The target is a DUF4843 domain-containing protein from Sphingobacterium.

Target sequence: MKTYISLLAVLISVLFTSCFKDHEEDFYLPDFRIEFQDAVMNTNSPGLSYPILKELRNKAGVQKYQVNLIGGLKDTDQTVKVRIRPESTAKADQHYKLPKGSELVIPANSAFGYFEVEIPELTNTTAVSLVFDLESNDQLKVSANYSTLGLTIRK

The starting design is a 68-residue minibinder: QRLIPEPLEDEDGRLYLVVPDATDEQQRILDRLMEAAAEKYRGSGAYQNVMRTVEQIFDYYYDEYFAQ

The site combines a largely hydrophobic target loop, Phe27 to Pro30, with exposed backbone from Leu69 to Leu73 and a patch around Glu35 and Tyr146. The binder meets it with two helices and the loop between them. All structures and binding outcomes here are computed, and none has been checked by experiment. Each mutant is ranked against the baseline, the best design up to that point.

## Mutant 1

In the Leu3His/Ala46Leu/Arg52Val variant, predicted recognition of the target is far poorer. In the baseline, Arg52 on binder helix 2 forms a salt bridge with target Glu35 and lies against Ile70 and Tyr146. Of the binder's two loop positions, Ala46 touches target Phe112 and Leu3 has no lasting contact. The mutant cannot be placed reliably. Losing arginine's charge and reach is a plausible cause, but the three effects cannot be separated.

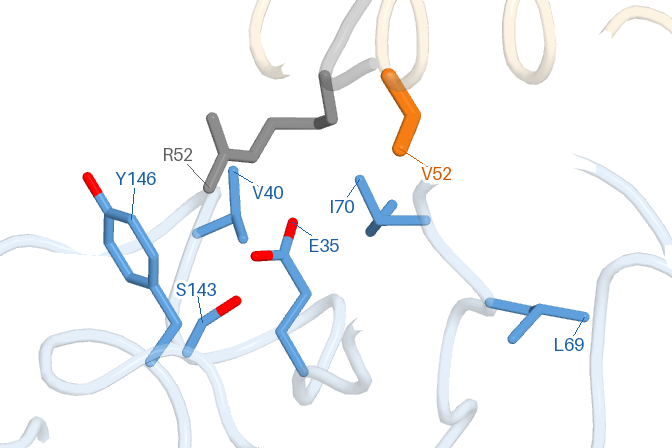
Arg52Val overlaid on the baseline pose near target Glu35, Ile70 and Tyr146, with the old side chain gray, the new one orange and target residues blue. These views use one predicted model apiece and draw its polar contacts as dashes; only those that persist from model to model count as bonds in the text.

## Mutant 2

Tyr62Trp seems to leave predicted affinity intact. Tyr62, on binder helix 2, has no consistent target partner, whereas tryptophan reaches target Val14. The pose shifts, adding salt bridges from binder Glu25 and Arg28 to target Lys21 and Glu24, respectively. These extra contacts bring no net advantage, and the baseline keeps tyrosine.

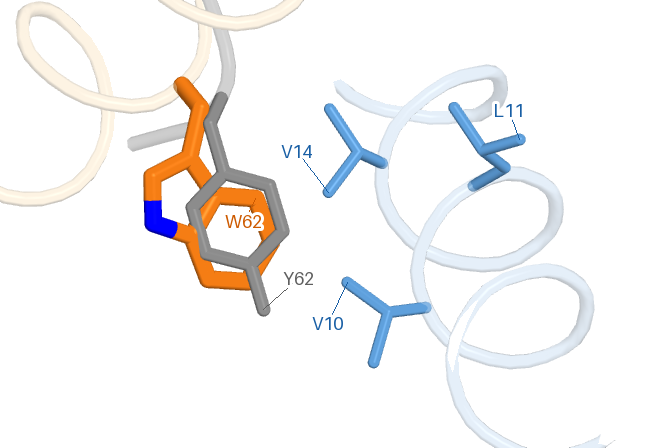
Tyr62Trp with target Val10, Leu11 and Val14.

## Mutant 3

Against the baseline, Gln26Tyr/Ala46Asp/Asp63Arg is computed to be far worse. No dependable binding mode emerges. Of the original residues, only binder Ala46 touches the target, at Phe112; Gln26 on helix 1 and Asp63 on helix 2 have no regular partner. A carboxylate beside an aromatic ring could be costly, though either helix substitution may also contribute.

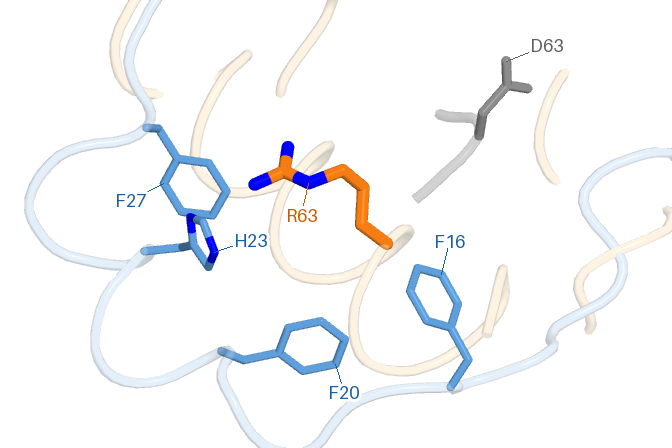
Asp63Arg overlaid on the baseline pose, with target Phe16, Phe20, His23 and Phe27.

## Mutant 4

With Pro20Ala/Asp21Arg/Ala67Leu in place, the binder is expected to hold the target much more loosely. All three are binder loop positions without persistent target contacts, yet the modelled complex becomes uncertain. The contacts do not explain this; altered loop shape or charge is one possibility.

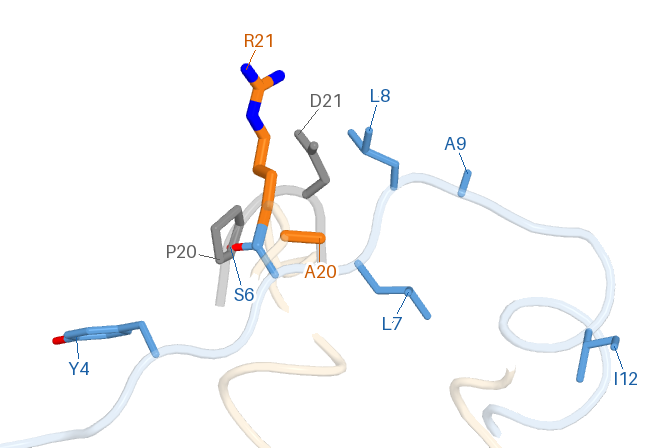
Pro20Ala/Asp21Arg with target Tyr4, Leu7, Leu8 and Ile12.

## Mutant 5

Phe66Gln on the binder takes predicted binding far below the baseline. Phe66 lies at the end of helix 2 with no stable target contact, and the glutamine mutant has no trustworthy placement. The aromatic ring may support the binder's own fold in a way that a polar amide cannot.

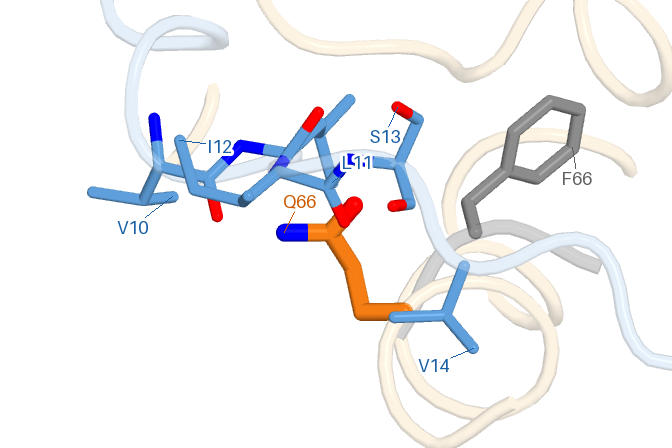
Phe66Gln overlaid on the baseline pose, with target Val10 through Val14.

## Mutant 6

In the Thr23Phe/Glu25Val/Ile29Ala variant, modelled recognition is much poorer. Binder Ile29 on helix 1 normally rests against target Phe27, while binder Thr23 in a loop and Glu25 on helix 1 make no sustained contact. The mutant's position is unresolved. Alanine would cover less of the target ring, but the two new hydrophobic side chains could share the blame.

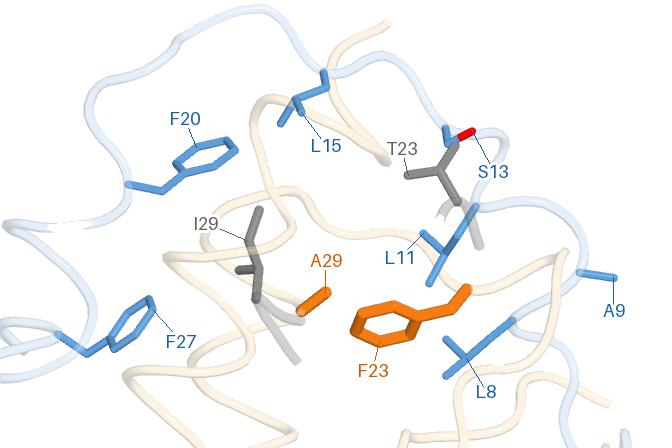
Thr23Phe/Ile29Ala overlaid on the baseline pose, with target Leu11, Leu15, Phe20 and Phe27.

## Mutant 7

Pro20Ile seems to diminish predicted affinity sharply. This binder loop proline has no regular target partner, but replacing it alone is enough to leave the docking uncertain. Both mutants lacking Pro20 fare badly, which suggests that its constrained backbone helps shape the binder.

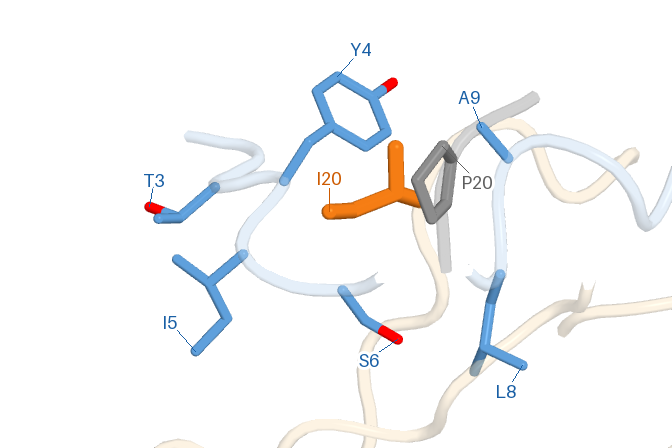
Pro20Ile overlaid on the baseline pose, with target Tyr4, Ile5 and Leu8.

## Mutant 8

Relative to the baseline, Tyr62Leu is predicted to be far worse. There is no established target contact to lose at this helix 2 position, yet no convincing complex forms. Since tryptophan is tolerated and leucine is not, the binder may need an aromatic ring here, beyond simple hydrophobicity.

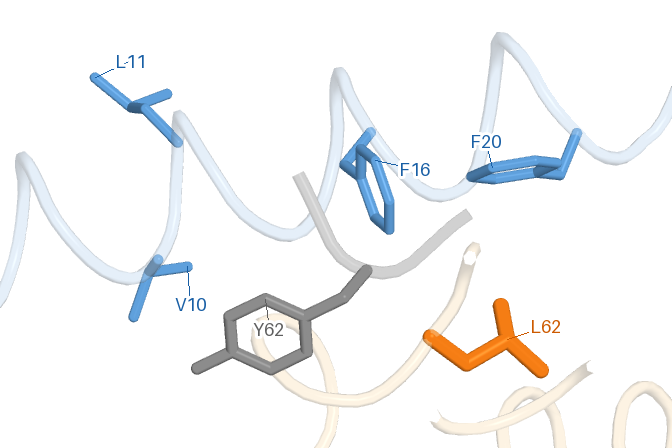
Tyr62Leu with target Val10, Leu11, Phe16 and Phe20.

## Mutant 9

Once Thr53Met is introduced, the binder is predicted to bind more loosely. Thr53 on helix 2 sits against target Gly71 and hydrogen bonds to its backbone. Methionine additionally reaches target Leu29 and Ile70 but gives up that bond. As the pose shifts, binder Lys40 also loses its hydrogen bond to the backbone of target Phe27. A small hydroxyl-bearing side chain appears to suit this close approach better than added hydrophobic bulk.

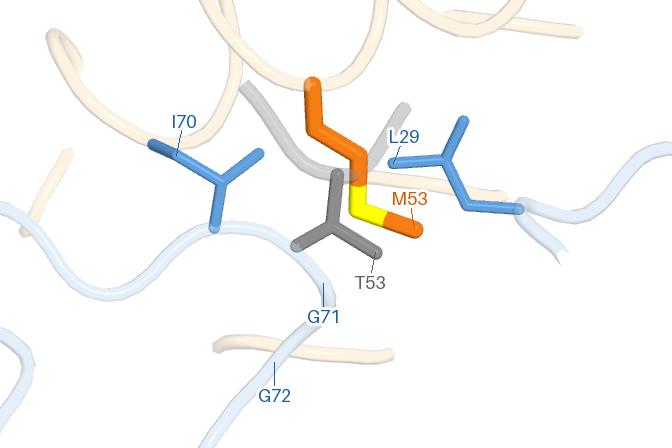
Thr53Met with target Leu29, Ile70, Gly71 and Gly72.

## Mutant 10

Gln56Tyr on the binder raises predicted binding above the baseline. Gln56 on helix 2 contacts target Leu29 and Arg33 and hydrogen bonds to the backbone of Asp31. Tyrosine preserves all of this in a shifted pose and also lies against Asp31. Its ring probably fills the space more fully while retaining a polar group. Gln56Tyr enters the baseline.

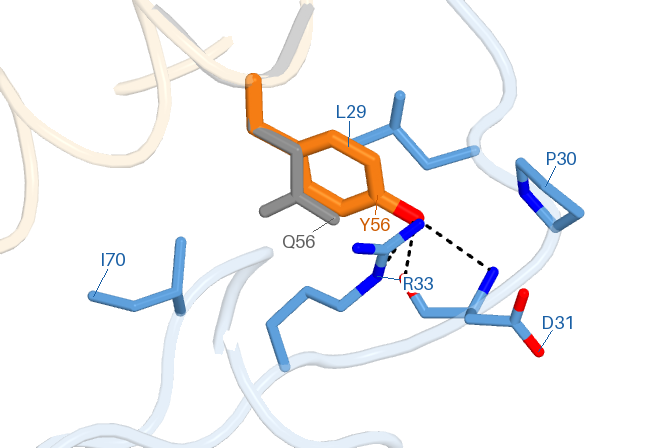
Gln56Tyr with target Leu29, Asp31 and Arg33, the earlier binder overlaid on the new pose.

## Mutant 11

In the Arg52Pro variant, computed recognition is far poorer. Proline keeps only the contact with target Ile70, losing Tyr146 and the Glu35 salt bridge. The binder moves, and its Lys40 loses a backbone hydrogen bond with target Leu73. Proline may also distort helix 2. Together with the earlier mutant containing Arg52Val, this is consistent with a need for a long, positive side chain.

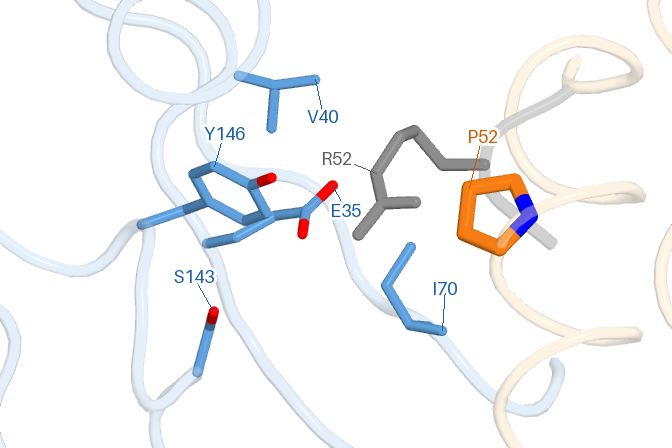
Arg52Pro with target Glu35, Val40, Ile70 and Tyr146.

## Mutant 12

Gln1Met/Ala36Phe/Asn49Met seems to reduce modelled affinity greatly. Binder Asn49 on helix 2 hydrogen bonds to the backbone of target Leu69 and Ala111; methionine offers only nonpolar contact, with Asn68, Ile70 and Phe112. On binder helix 1, Phe36 touches target Tyr28 as well as Phe27, while the N-terminal substitution removes a marginal contact with target Tyr146. The pose changes, and binder Arg52 loses packing against target Glu35 and Tyr146. Missing hydrogen bonds and extra bulk are both plausible causes.

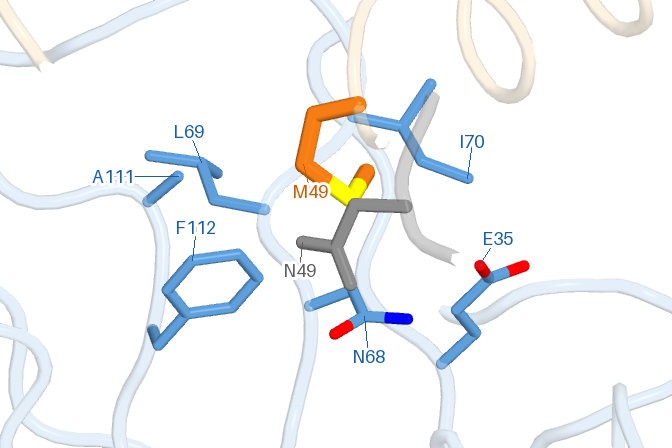
Asn49Met with target Asn68, Leu69, Ala111 and Phe112.

## Mutant 13

Compared with the baseline, Asn49Ser is computed to be far worse. The mutant has no reliable bound arrangement. Serine is polar but probably too short to bridge the backbone of target Leu69 and Ala111 as asparagine does. A need for the amide's particular geometry would also fit the methionine result.

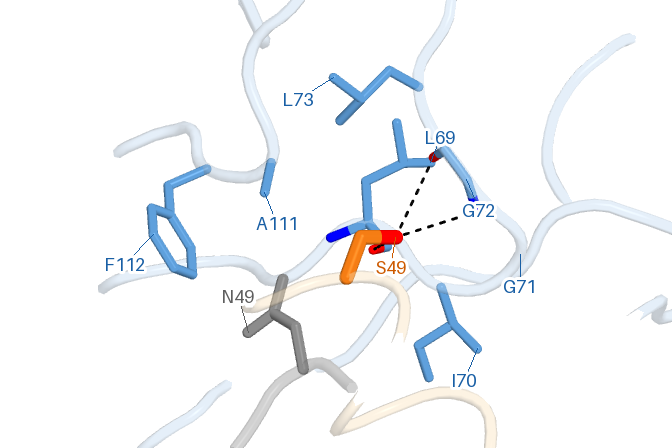
Asn49Ser with target Leu69, Ile70, Ala111 and Phe112.

## Mutant 14

With Arg14Pro in place, the binder is expected to bind much more loosely. Arg14, on binder strand 2, has no lasting target contact, yet the complex becomes ill-defined. Proline lacks a backbone amide hydrogen and often disrupts strands, so damage to the binder's fold is a reasonable inference.

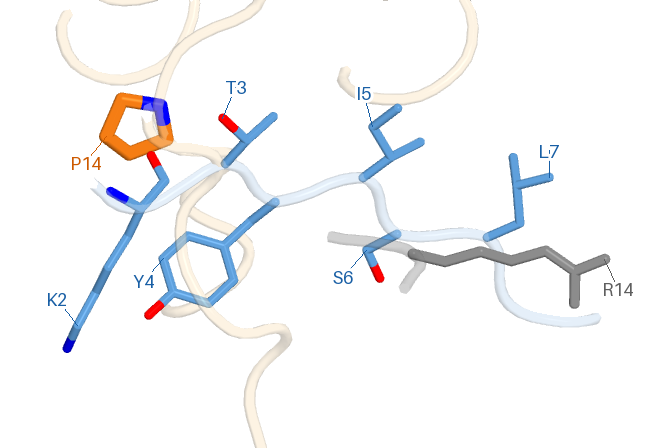
Arg14Pro overlaid on the baseline pose, with target Lys2 through Leu7.

## Mutant 15

Arg14Phe/Leu33Met/Glu39Arg on the binder moves predicted binding up from the baseline. On helix 1, Arg39 forms a salt bridge with target Asp26 where glutamate had no partner, and Met33 maintains leucine's contact with target Phe27. Binder position 14 remains unengaged. In the shifted pose, binder Arg32 switches its salt bridge from target Asp26 to Glu25, and binder Ala46 and Asn49 lose touch with target Phe112. Positive charge facing this acidic stretch may explain the gain, though it is not tested alone. All three substitutions carry forward.

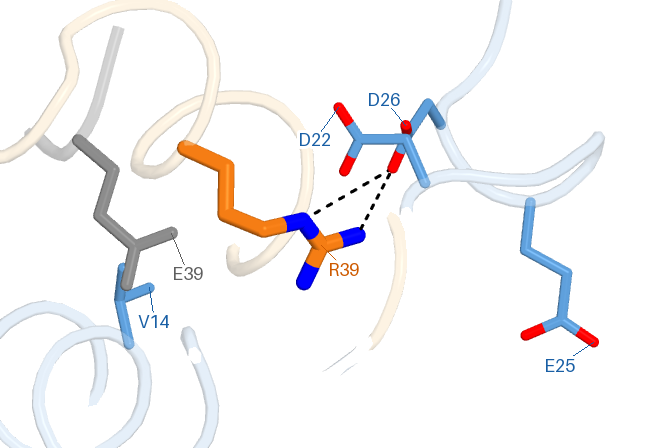
Glu39Arg with target Asp22, Glu25 and Asp26.

## Mutant 16

In the Phe14Arg variant, predicted recognition is intact. Neither side chain engages the target from strand 2. This reversal points to Leu33Met, Glu39Arg or both as the source of the preceding gain, and supports a backbone explanation for proline's effect. The baseline retains Phe14.

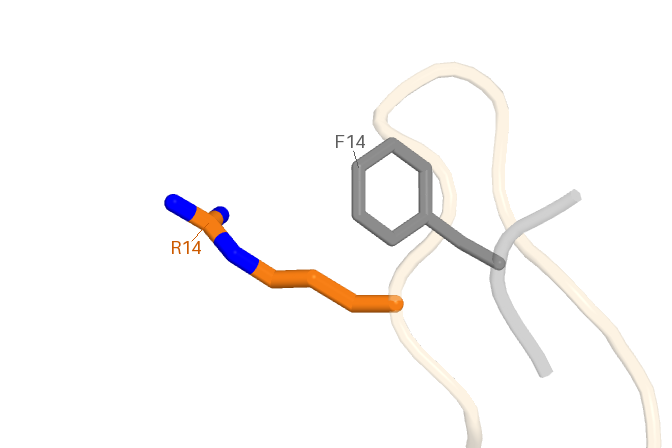
Phe14Arg, with no target residue near enough to draw.

## Mutant 17

Leu30Ala seems to enhance predicted affinity. Leu30 on binder helix 1 touches target Ile5, a contact alanine gives up, and the salt bridge from binder Arg32 to target Glu25 also disappears. These losses do not explain the gain; relief of crowding is only a guess. Leu30Ala joins the baseline.

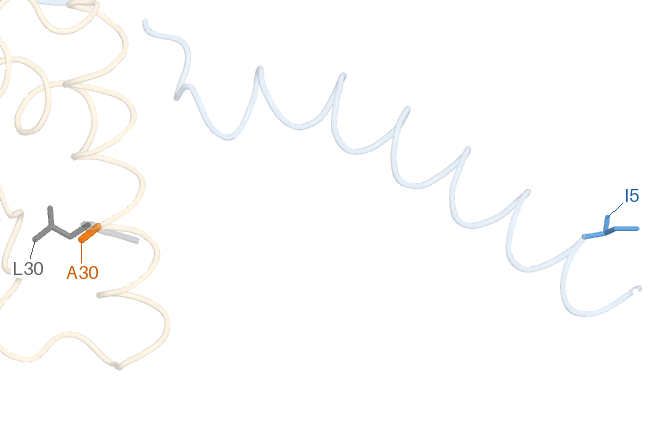
Leu30Ala with target Ile5.

## Mutant 18

Against the baseline, Arg32Val is computed to be about equivalent. On binder helix 1, valine maintains arginine's contact with target Phe27 and also touches target Glu24. Nonpolar contact with the ring appears sufficient here, without a positive charge. The baseline keeps Arg32.

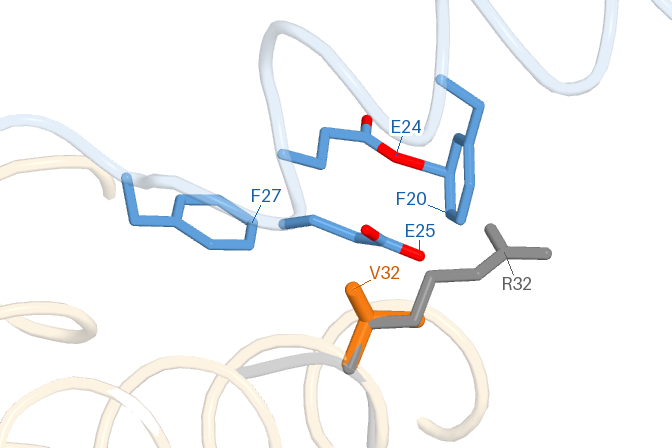
Arg32Val with target Phe20, Glu24, Glu25 and Phe27.

## The final design and the target's preferences

The best design of the series carries Arg14Phe/Leu30Ala/Leu33Met/Glu39Arg/Gln56Tyr. It ranks far above the start in predicted binding, and its interface is modelled with confidence.

Final sequence: QRLIPEPLEDEDGFLYLVVPDATDEQQRIADRMMEAAARKYRGSGAYQNVMRTVEYIFDYYYDEYFAQ

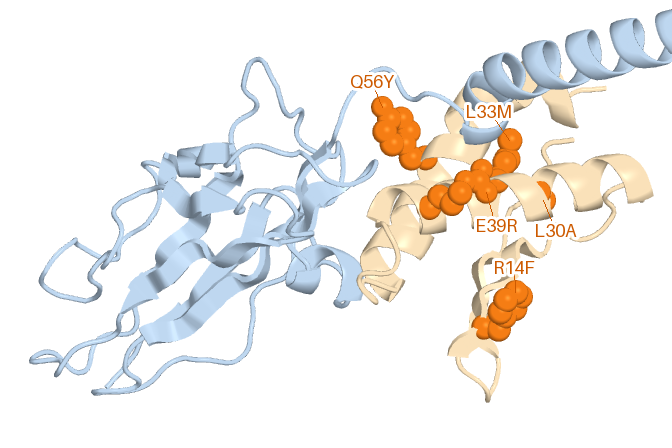
The final complex, with the target pale blue, the binder pale orange and side chains that differ from the start as orange spheres.

The predictions favor a binder that surrounds target Phe27 and Leu29 with nonpolar surface. Binder Arg32, Met33, Ala36, Ile57, Tyr60, Tyr61 and Tyr65 supply it, and valine serves equally at position 32. At binder position 56, they prefer tyrosine, which combines ring packing with a hydrogen bond to the backbone of target Asp31.

Along target Leu69 to Leu73, they favor well-placed hydrogen bonds to the backbone, made by binder Lys40, Tyr41, Asn49 and Thr53. An amide suits position 49 and a small hydroxyl side chain suits position 53. Long, positive side chains match the target's acids: binder Arg52 pairs with target Glu35 and, with less certain benefit, binder Arg39 with target Asp26.

Elsewhere on the binder, the predictions favor alanine at 30, proline at 20 and aromatic rings at 62 and 66. They argue against proline at strand position 14 or helix position 52, against trading hydrogen bonds to the target backbone for hydrophobic bulk, and against assuming that a residue without target contacts is free to change.